# Minibinder design review: the phage gpG-like protein of Methanococcus voltae

Target sequence: MFKINISKMPNFDKINKNIEKEINQAIVESGTEVENGINENIRNYYEKKNLKGHKKISEKYYKRLYKLGKVPHRGLVSSNENKTKLQDSIHASYDNMICEITCSAEYAKYLEFGRTTKSGKIEQPFFYPAVKEKEDKIKKRFSKIIENSI

Starting binder: GDDGDWKIVLRNRALRFYKLIKKRLSILRQIYEAKRELAEAIERRDDGDDDDDDDEREIRRLIRRIRELRAQLPPPDAIERLLNKDLRAEIVRN

In silico complex, binder last:
């Protein structure tokens, strides 16, 4: 026989009222964690004196990106000036149900996807690693919202 | 300068997640309401001098309705799989 305990009915009106706030709060918390991770990665890469990175992007891929106008000329190099401008180009914006984190520095694509220098090909990814580092914590935060919604 | 402007973007778009949670809550409310009606029908059958066939039909109907509502319920793991798709970084034109 199926038995029902109606004295434990969830307060659905309260849960509905709070869901939008909980999701938007989780978005802000998650965006802040990723933004902090990006800035930490930028600091770590520029504090190292050896800028040779692992080669991740091929000559063919670079040439294709250059033809498409997606990367600057090969004369660009990393410097302390680039560190400051790169960190200043990181912006997080928030709207209802949306977080957008951008890096608008023109040379950021070269750092993330690699570039050719006098010393060879190097890459210093800083954006995607921060997303990956925080991904599990972010998923757990949103999963807790699901659990609390019964 | 839009043609040459590129940026690296992470977007977390939770609108689909929000809509699925709201759908889940709506279905859960209907299940709890049907369970309350079922408990009342069982009490009437067990206590009543009335036609037990009408109460028995109502009990069977409510059990079937609850089963049907549970089949419509988005499971939590399906919602979690949606999160895996929404946490992506991309390169976009400005």
């Amino acid at each position: 026989m199926f038995k029902i305990n109606i004295s434990k009915m969830p307060n659905f009106d309260k849960i509905n009222k709070n869901i939008e706030k909980e999701i938007n709060q989780a978005i802000v918390e998650s965006g802040t964690e990723v933004e902090n991770g990006i800035n930490e990665n930028i600091r770590n890469y520029y504090e190292k004196k050896n800028l040779k990175g692992h080669k991740k992007i091929s000559e063919k891929y670079y040439k294709r990106l250059y033809k498409l106008g997606k990367v600057p000329h090969r004369g660009l190099v990393s410097s302390n000036e680039n560190k400051t401008k790169l960190q200043d180009s990181i912006h997080a914006s928030y709207d209802n149900m949306i977080c957008e984190i951008t890096c608008s520095a023109e040379y950021a694509k070269y750092l993330e996807f690699g570039r050719t220098t006098k010393s060879g090909k190097i890459e210093q990814p800083f954006f995607y690693p921060a997303v990956k580092e925080k991904e599990d914590k972010i998923k757990k935060r949103f999963s807790k919202i699901i659990e609390n919604s019964i | 300068g839009d043609d040459g402007d590129w940026k690296i973007v992470l977007r977390n778009r939770a609108l689909r997640f929000y809509k699925l949670i709201k759908k889940r809550l709506s279905i859960l409310r209907q299940i709890y309401e049907a369970k309350r009606e079922l408990a009342e029908a069982i009490e009437r059958r067990d206590d009543g001098d009335d036609d037990d066939d009408d109460d028995e039909r109502e009990i069977r109907r409510l059990i079937r309705r609850i089963r049907e509502l549970r089949a419509q319920l988005p499971p939590p793991d399906a919602i979690e799989r949606l999160l895996n798709k929404d946490l992506r970084a991309e390169i976009v034109r400005n």

All structures and binding changes here are computed predictions, not measurements.

## Helix contacts with the target's two ends

The first step puts phenylalanine in place of Leu25, a residue of the binder's first helix that rests against the target's Ile15, Ile19 and Ser149. In terms of predicted binding, the mutation is a setback from the starting design, which remains the incumbent. The ring keeps the target's Ile15 and reaches Phe12, but loses Ile19 and Ser149. Leucine's branched shape probably bridges those two target segments better.

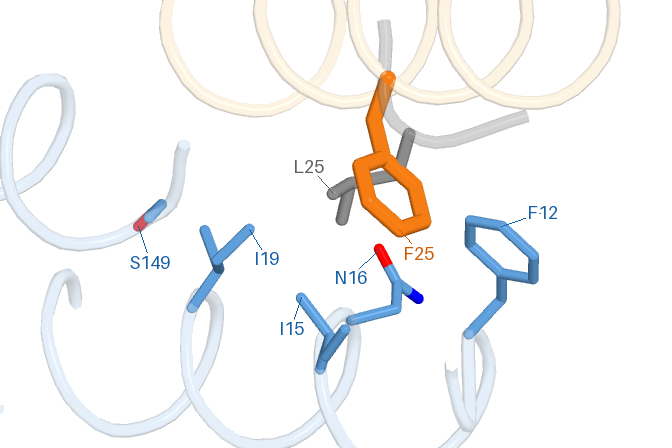
Phenylalanine in place of Leu25, with the old side chain gray, the new one orange and the target's Phe12, Ile15, Asn16, Ile19 and Ser149 blue. The close-ups each come from a single predicted structure, whose polar contacts are dashed; only those that persist from model to model count as bonds in the text.

Next comes lysine in place of Pro76, which sits in the binder's third helix and only grazes the target's Ile146. With lysine there, the binder is predicted to outperform the incumbent, and the mutation is kept. Lys76 now lies against that isoleucine, as does the binder's Glu80. Lysine's long, flexible stem plausibly covers a hydrophobic surface that proline hardly reaches.

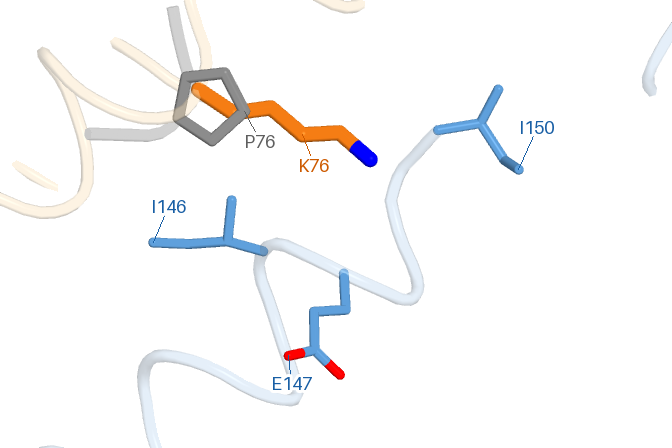
Lysine in place of Pro76, beside the target's Ile146, Glu147 and Ile150.

Alanine in place of Leu38 shortens a first-helix side chain that contacts the target's Ile4. The computed binding call is no change, so leucine stays. Alanine makes only glancing contact with Ile4, suggesting that this peripheral packing contributes little.

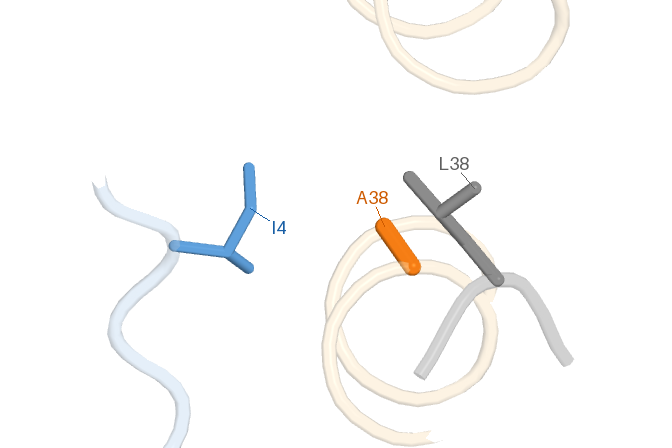
Alanine in place of Leu38, beside the target's Ile4.

Tyrosine in place of Lys76 revisits the position lying against the target's Ile146. Against the incumbent, this variant loses on predicted affinity and is dropped. Tyrosine still touches that isoleucine, but the binder's Glu80 no longer does. Merely covering Ile146 seems insufficient: lysine's flexibility or charge may also matter near the target's acidic Glu147.

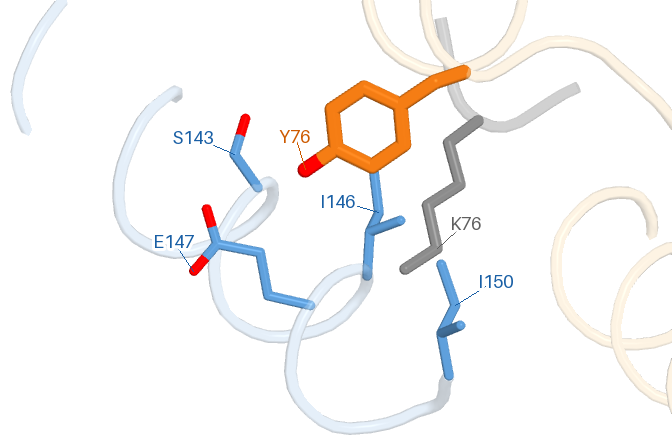
Tyrosine in place of Lys76, with the target's Ser143, Ile146, Glu147 and Ile150.

## The strand end and surrounding helices

One step combines isoleucine in place of Asn12, glycine in place of Arg13 and lysine in place of Glu33. In the binder's first strand, Asn12 forms a backbone hydrogen bond with the target's Cys99, and Arg13 leans on the target's Ile98. Glu33, in the first helix, touches the target's Met9. For binding, the combination is predicted to be beneficial, and all three are carried forward.

Ile12 preserves the backbone bond and adds packing against the target's Ile27 and Ser30, while Gly13 and Lys33 make only faint contact. The added nonpolar packing is a plausible explanation, but no mutation is tested alone, so the credit stays with the group.

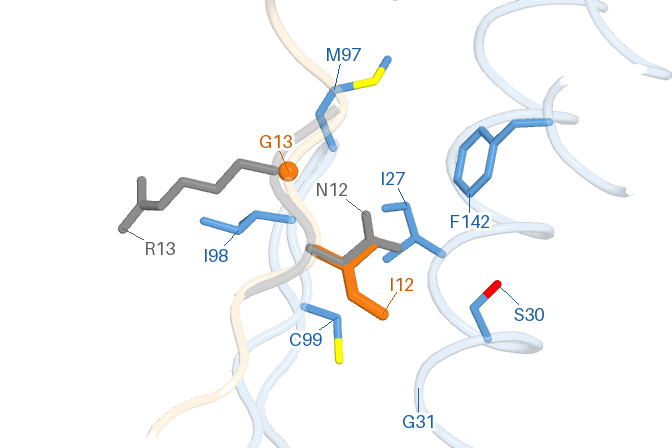
Isoleucine in place of Asn12 and glycine in place of Arg13, near the target's Ile27, Ser30, Met97, Ile98 and Cys99.

Methionine in place of Glu43 changes a first-helix residue with no stable target contact. In terms of modelled binding, it is neither a gain nor a loss, and the incumbent stands. Methionine reaches the target's Lys3, while the binder's Trp6 loses the target's Lys109. As at position 38, contact near the target's N-terminus appears to count for little.

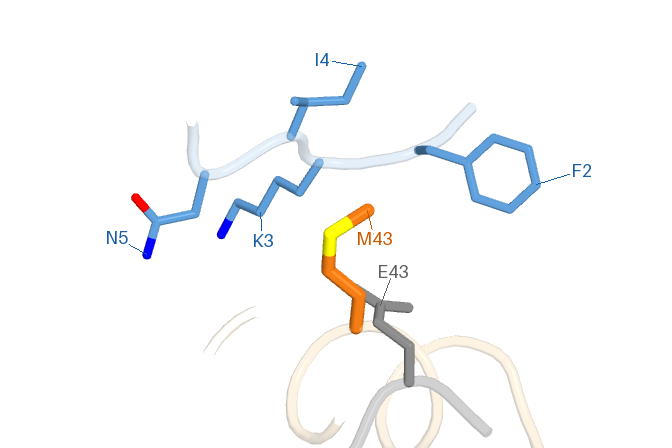
Methionine in place of Glu43, near the target's Phe2, Lys3, Ile4 and Asn5.

Phenylalanine in place of Leu83 enlarges a third-helix side chain that meets the target's Phe142. With this mutation, the binder is expected to outperform the incumbent, and it takes over. The ring spans the target's Ile138 and Phe142, probably filling that hydrophobic patch more completely. Nearby, the binder's Lys76 gains a hydrogen bond to the target's Glu147 backbone, although the binder's Asn84 loses one to the target's Lys139.

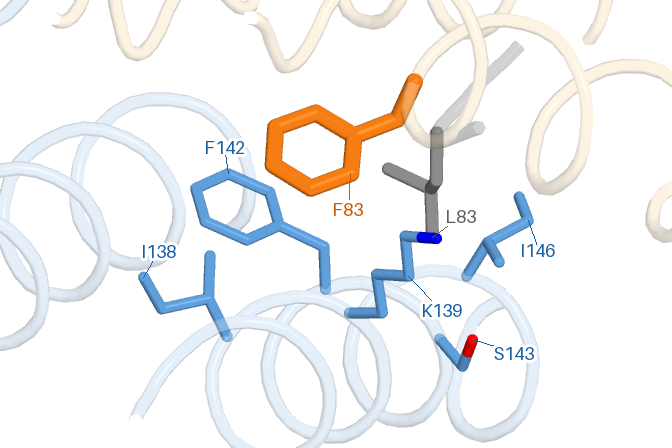
Phenylalanine in place of Leu83, with the target's Ile138, Lys139, Phe142, Ser143 and Ile146.

## The paired strand and adjoining loop

The next step tries phenylalanine in place of Leu10, a binder strand residue nestled among the target's Val34, Ile101, Phe127 and Val131. The predicted binding call is no change, and leucine is retained. Phenylalanine keeps the backbone bond to the target's Ile101 but trades packing on that residue for Ile138. The binder's Arg11 also loses its salt bridge to the target's Glu100. The pocket seems to accommodate extra bulk without rewarding it.

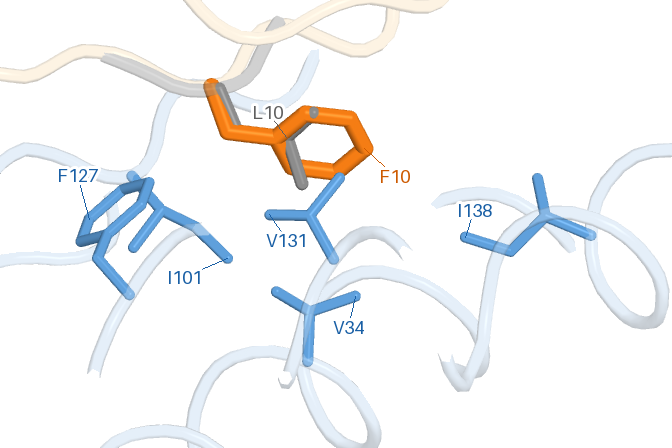
Phenylalanine in place of Leu10, among the target's Val34, Ile101, Phe127, Val131 and Ile138.

Valine in place of Ile8 trims a binder strand residue that pairs with the backbone of the target's Cys103 and contacts Ala108, Glu112, Phe127 and Tyr128. The variant ties with the incumbent on computed affinity and is not adopted. Valine keeps the pairing and most of the packing, exchanging the target's Glu112 for Cys103 and Lys109. Both side chains are hydrophobic and suit a strand, which likely makes them interchangeable here.

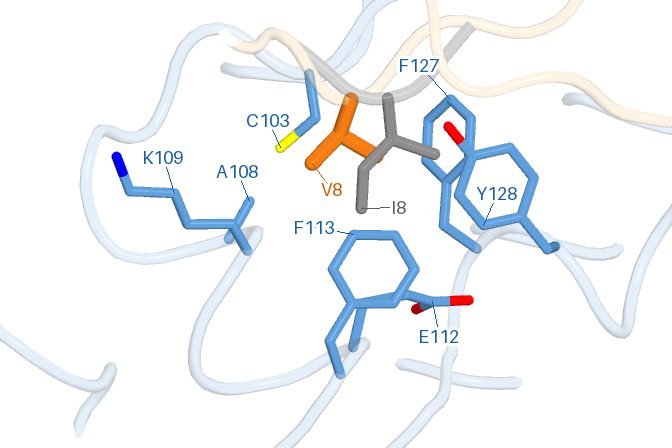
Valine in place of Ile8, with the target's Cys103, Ala108, Lys109, Glu112, Phe127 and Tyr128.

Phenylalanine in place of Leu87 alters a binder loop residue lying against the target's Ile138 and Lys139. For binding, the mutation is modelled as neutral, so leucine stays. The ring holds the target's Ile138 and picks up Val131 and Glu135 while leaving Lys139, apparently an even trade.

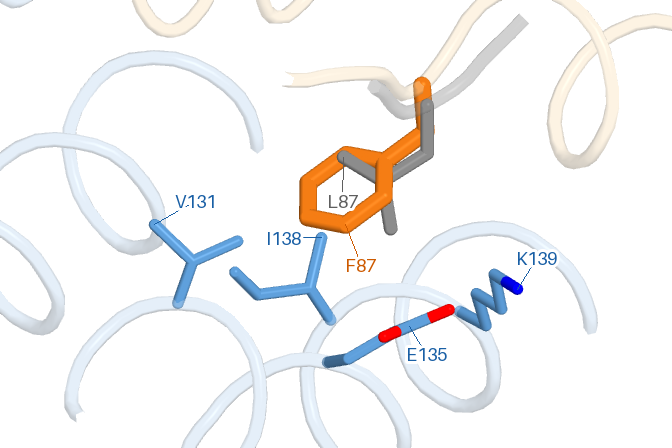
Phenylalanine in place of Leu87, with the target's Val131, Glu135, Ile138 and Lys139.

## Arginines on the first helix and strand

Methionine in place of Arg45 removes a charge from a first-helix position with no persistent target contact. Predicted binding is neither better nor worse, and the incumbent is unchanged. Methionine finds no lasting partner either, so the position probably lies outside the working interface.

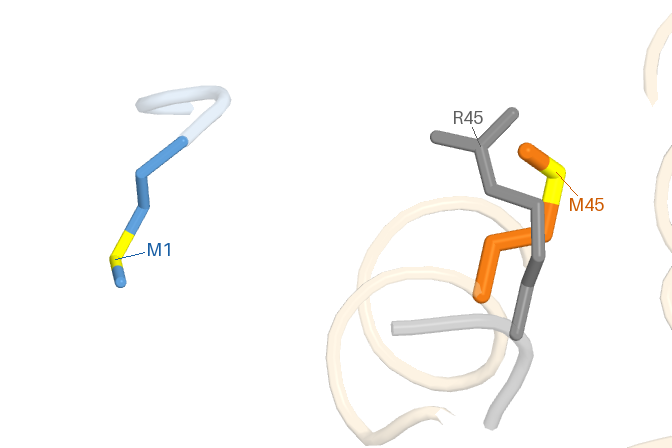
Methionine in place of Arg45, with the target's Met1.

Valine in place of Arg36, on the same helix, replaces a side chain that just brushes the target's Ile6. With valine there, the binder matches the incumbent in predicted binding, and arginine is kept. Valine brushes the target's Met9 instead, and neither light contact seems to matter.

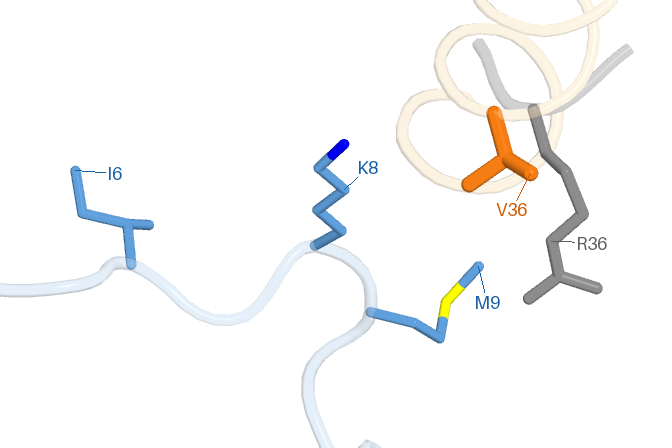
Valine in place of Arg36, near the target's Ile6, Lys8 and Met9.

Valine in place of Arg11 changes a binder strand residue that lies across the target's Ile98 and Glu100 and forms a salt bridge with the latter. The computed binding call is no change, so the mutation is set aside. Only the Ile98 contact survives. The salt bridge looks dispensable, consistent with its loss at no predicted cost in the Phe10 variant.

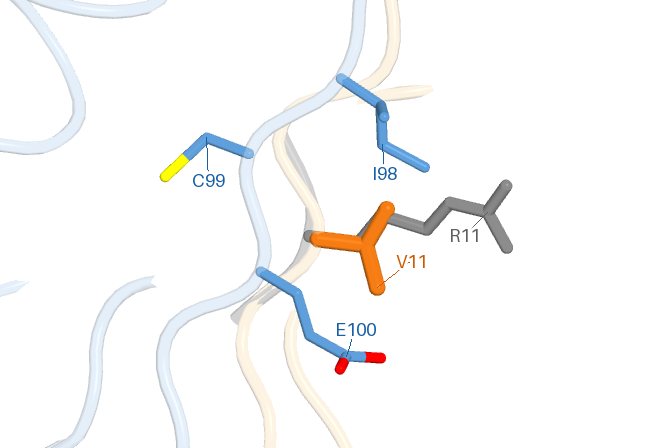
Valine in place of Arg11, with the target's Ile98, Cys99 and Glu100.

## Side chains facing the target's helices

Another step combines leucine in place of Ile12, aspartate in place of Leu15 and leucine in place of Phe83. The outgoing residues contact, respectively, the target's Ile27 and Ser30, its Met97, and its Ile138 and Phe142. Against the incumbent, the variant loses on predicted affinity and is discarded.

Leu12 keeps its backbone bond but loses the target's Ser30, Asp15 scarcely reaches the target's Met97, and Leu83 gives up the target's Ile138. Reduced packing is the likely cause. Undoing the earlier gain at position 83 probably contributes, but the individual effects cannot be separated.

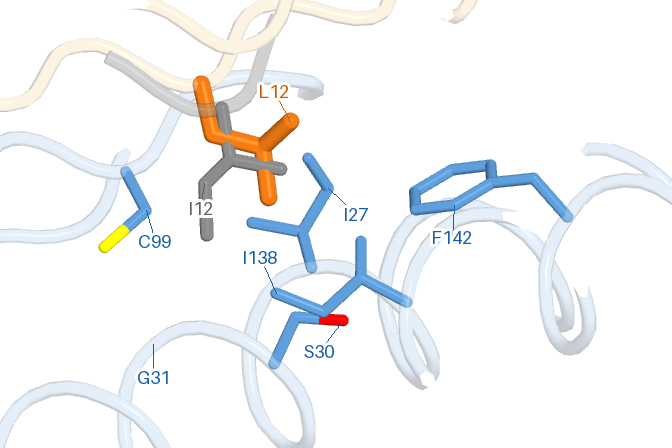
Leucine in place of Ile12, with the target's Ile27, Ser30, Gly31, Cys99, Ile138 and Phe142.

Asparagine in place of Phe17 swaps out a first-helix ring set against the target's Ile23 and Phe142. For binding, the mutation is predicted to be detrimental, and phenylalanine stays. Asparagine makes no consistent target contact, and the binder's Ile12 and Ile21 lose the target's Ile27 and Ile146, respectively. A small polar group probably leaves this hydrophobic groove unfilled and loosens the neighboring packing.

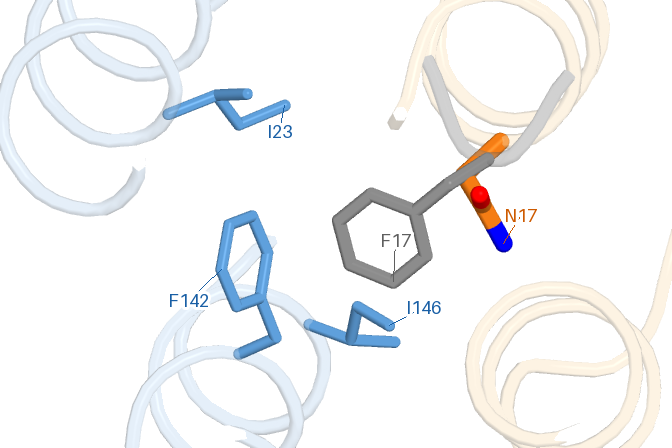
Asparagine in place of Phe17, with the target's Ile23, Phe142 and Ile146.

Glycine in place of Arg29 removes a first-helix side chain that rests on the target's Phe12 and forms a salt bridge with its Asp13. In terms of predicted binding, this is a retreat from the incumbent, which is retained. Glycine only skims the target's Met9 and Phe12. Lost packing, lost charge pairing and glycine's tendency to destabilize helices could all contribute.

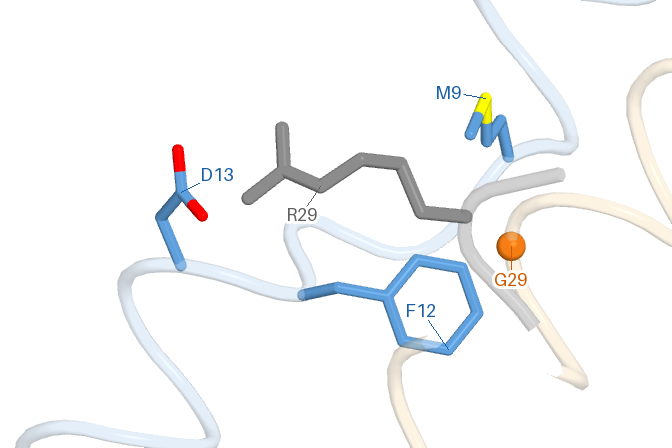
Glycine in place of Arg29, with the target's Met9, Phe12 and Asp13.

## The whole interface

The best design carries Ile12, Gly13, Lys33, Lys76 and Phe83. It is predicted to bind far better than the starting design, and its interface is modelled with confidence.

Final binder: GDDGDWKIVLRIGALRFYKLIKKRLSILRQIYKAKRELAEAIERRDDGDDDDDDDEREIRRLIRRIRELRAQLPPKDAIERLFNKDLRAEIVRN

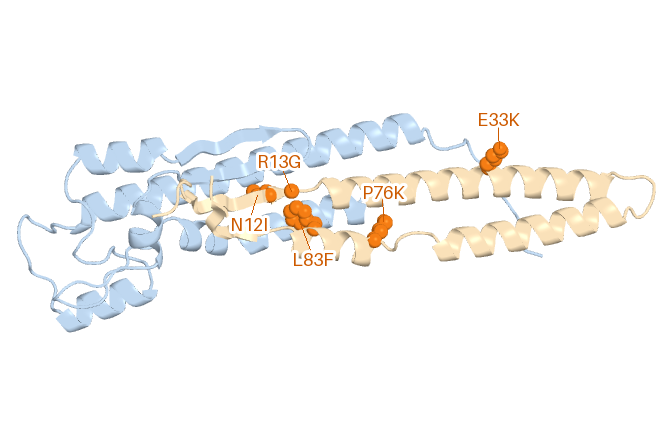
The final complex, with the target pale blue, the binder pale orange and the side chains that differ from the start as orange spheres.

The predictions favor a binder strand paired with the target's Cys99, Ile101 and Cys103, with hydrophobic side chains at binder positions 8 and 10. Isoleucine or valine serves at 8, and leucine or phenylalanine at 10. Ile12 is favored only as part of its three-mutation set.

On the binder's helices, the predictions favor aromatic rings at 17 and 83, both meeting the target's Phe142. They also favor leucine at 25, arginine at 29 opposite the target's Phe12 and Asp13, and lysine at 76 over the target's Ile146.

The choices they disfavor are rings at 25 or 76, proline at 76, a small polar residue at 17, glycine at 29 and a return to leucine at 83. The mutations tried at binder positions 11, 36, 38, 43, 45 and 87 offer no predicted gain.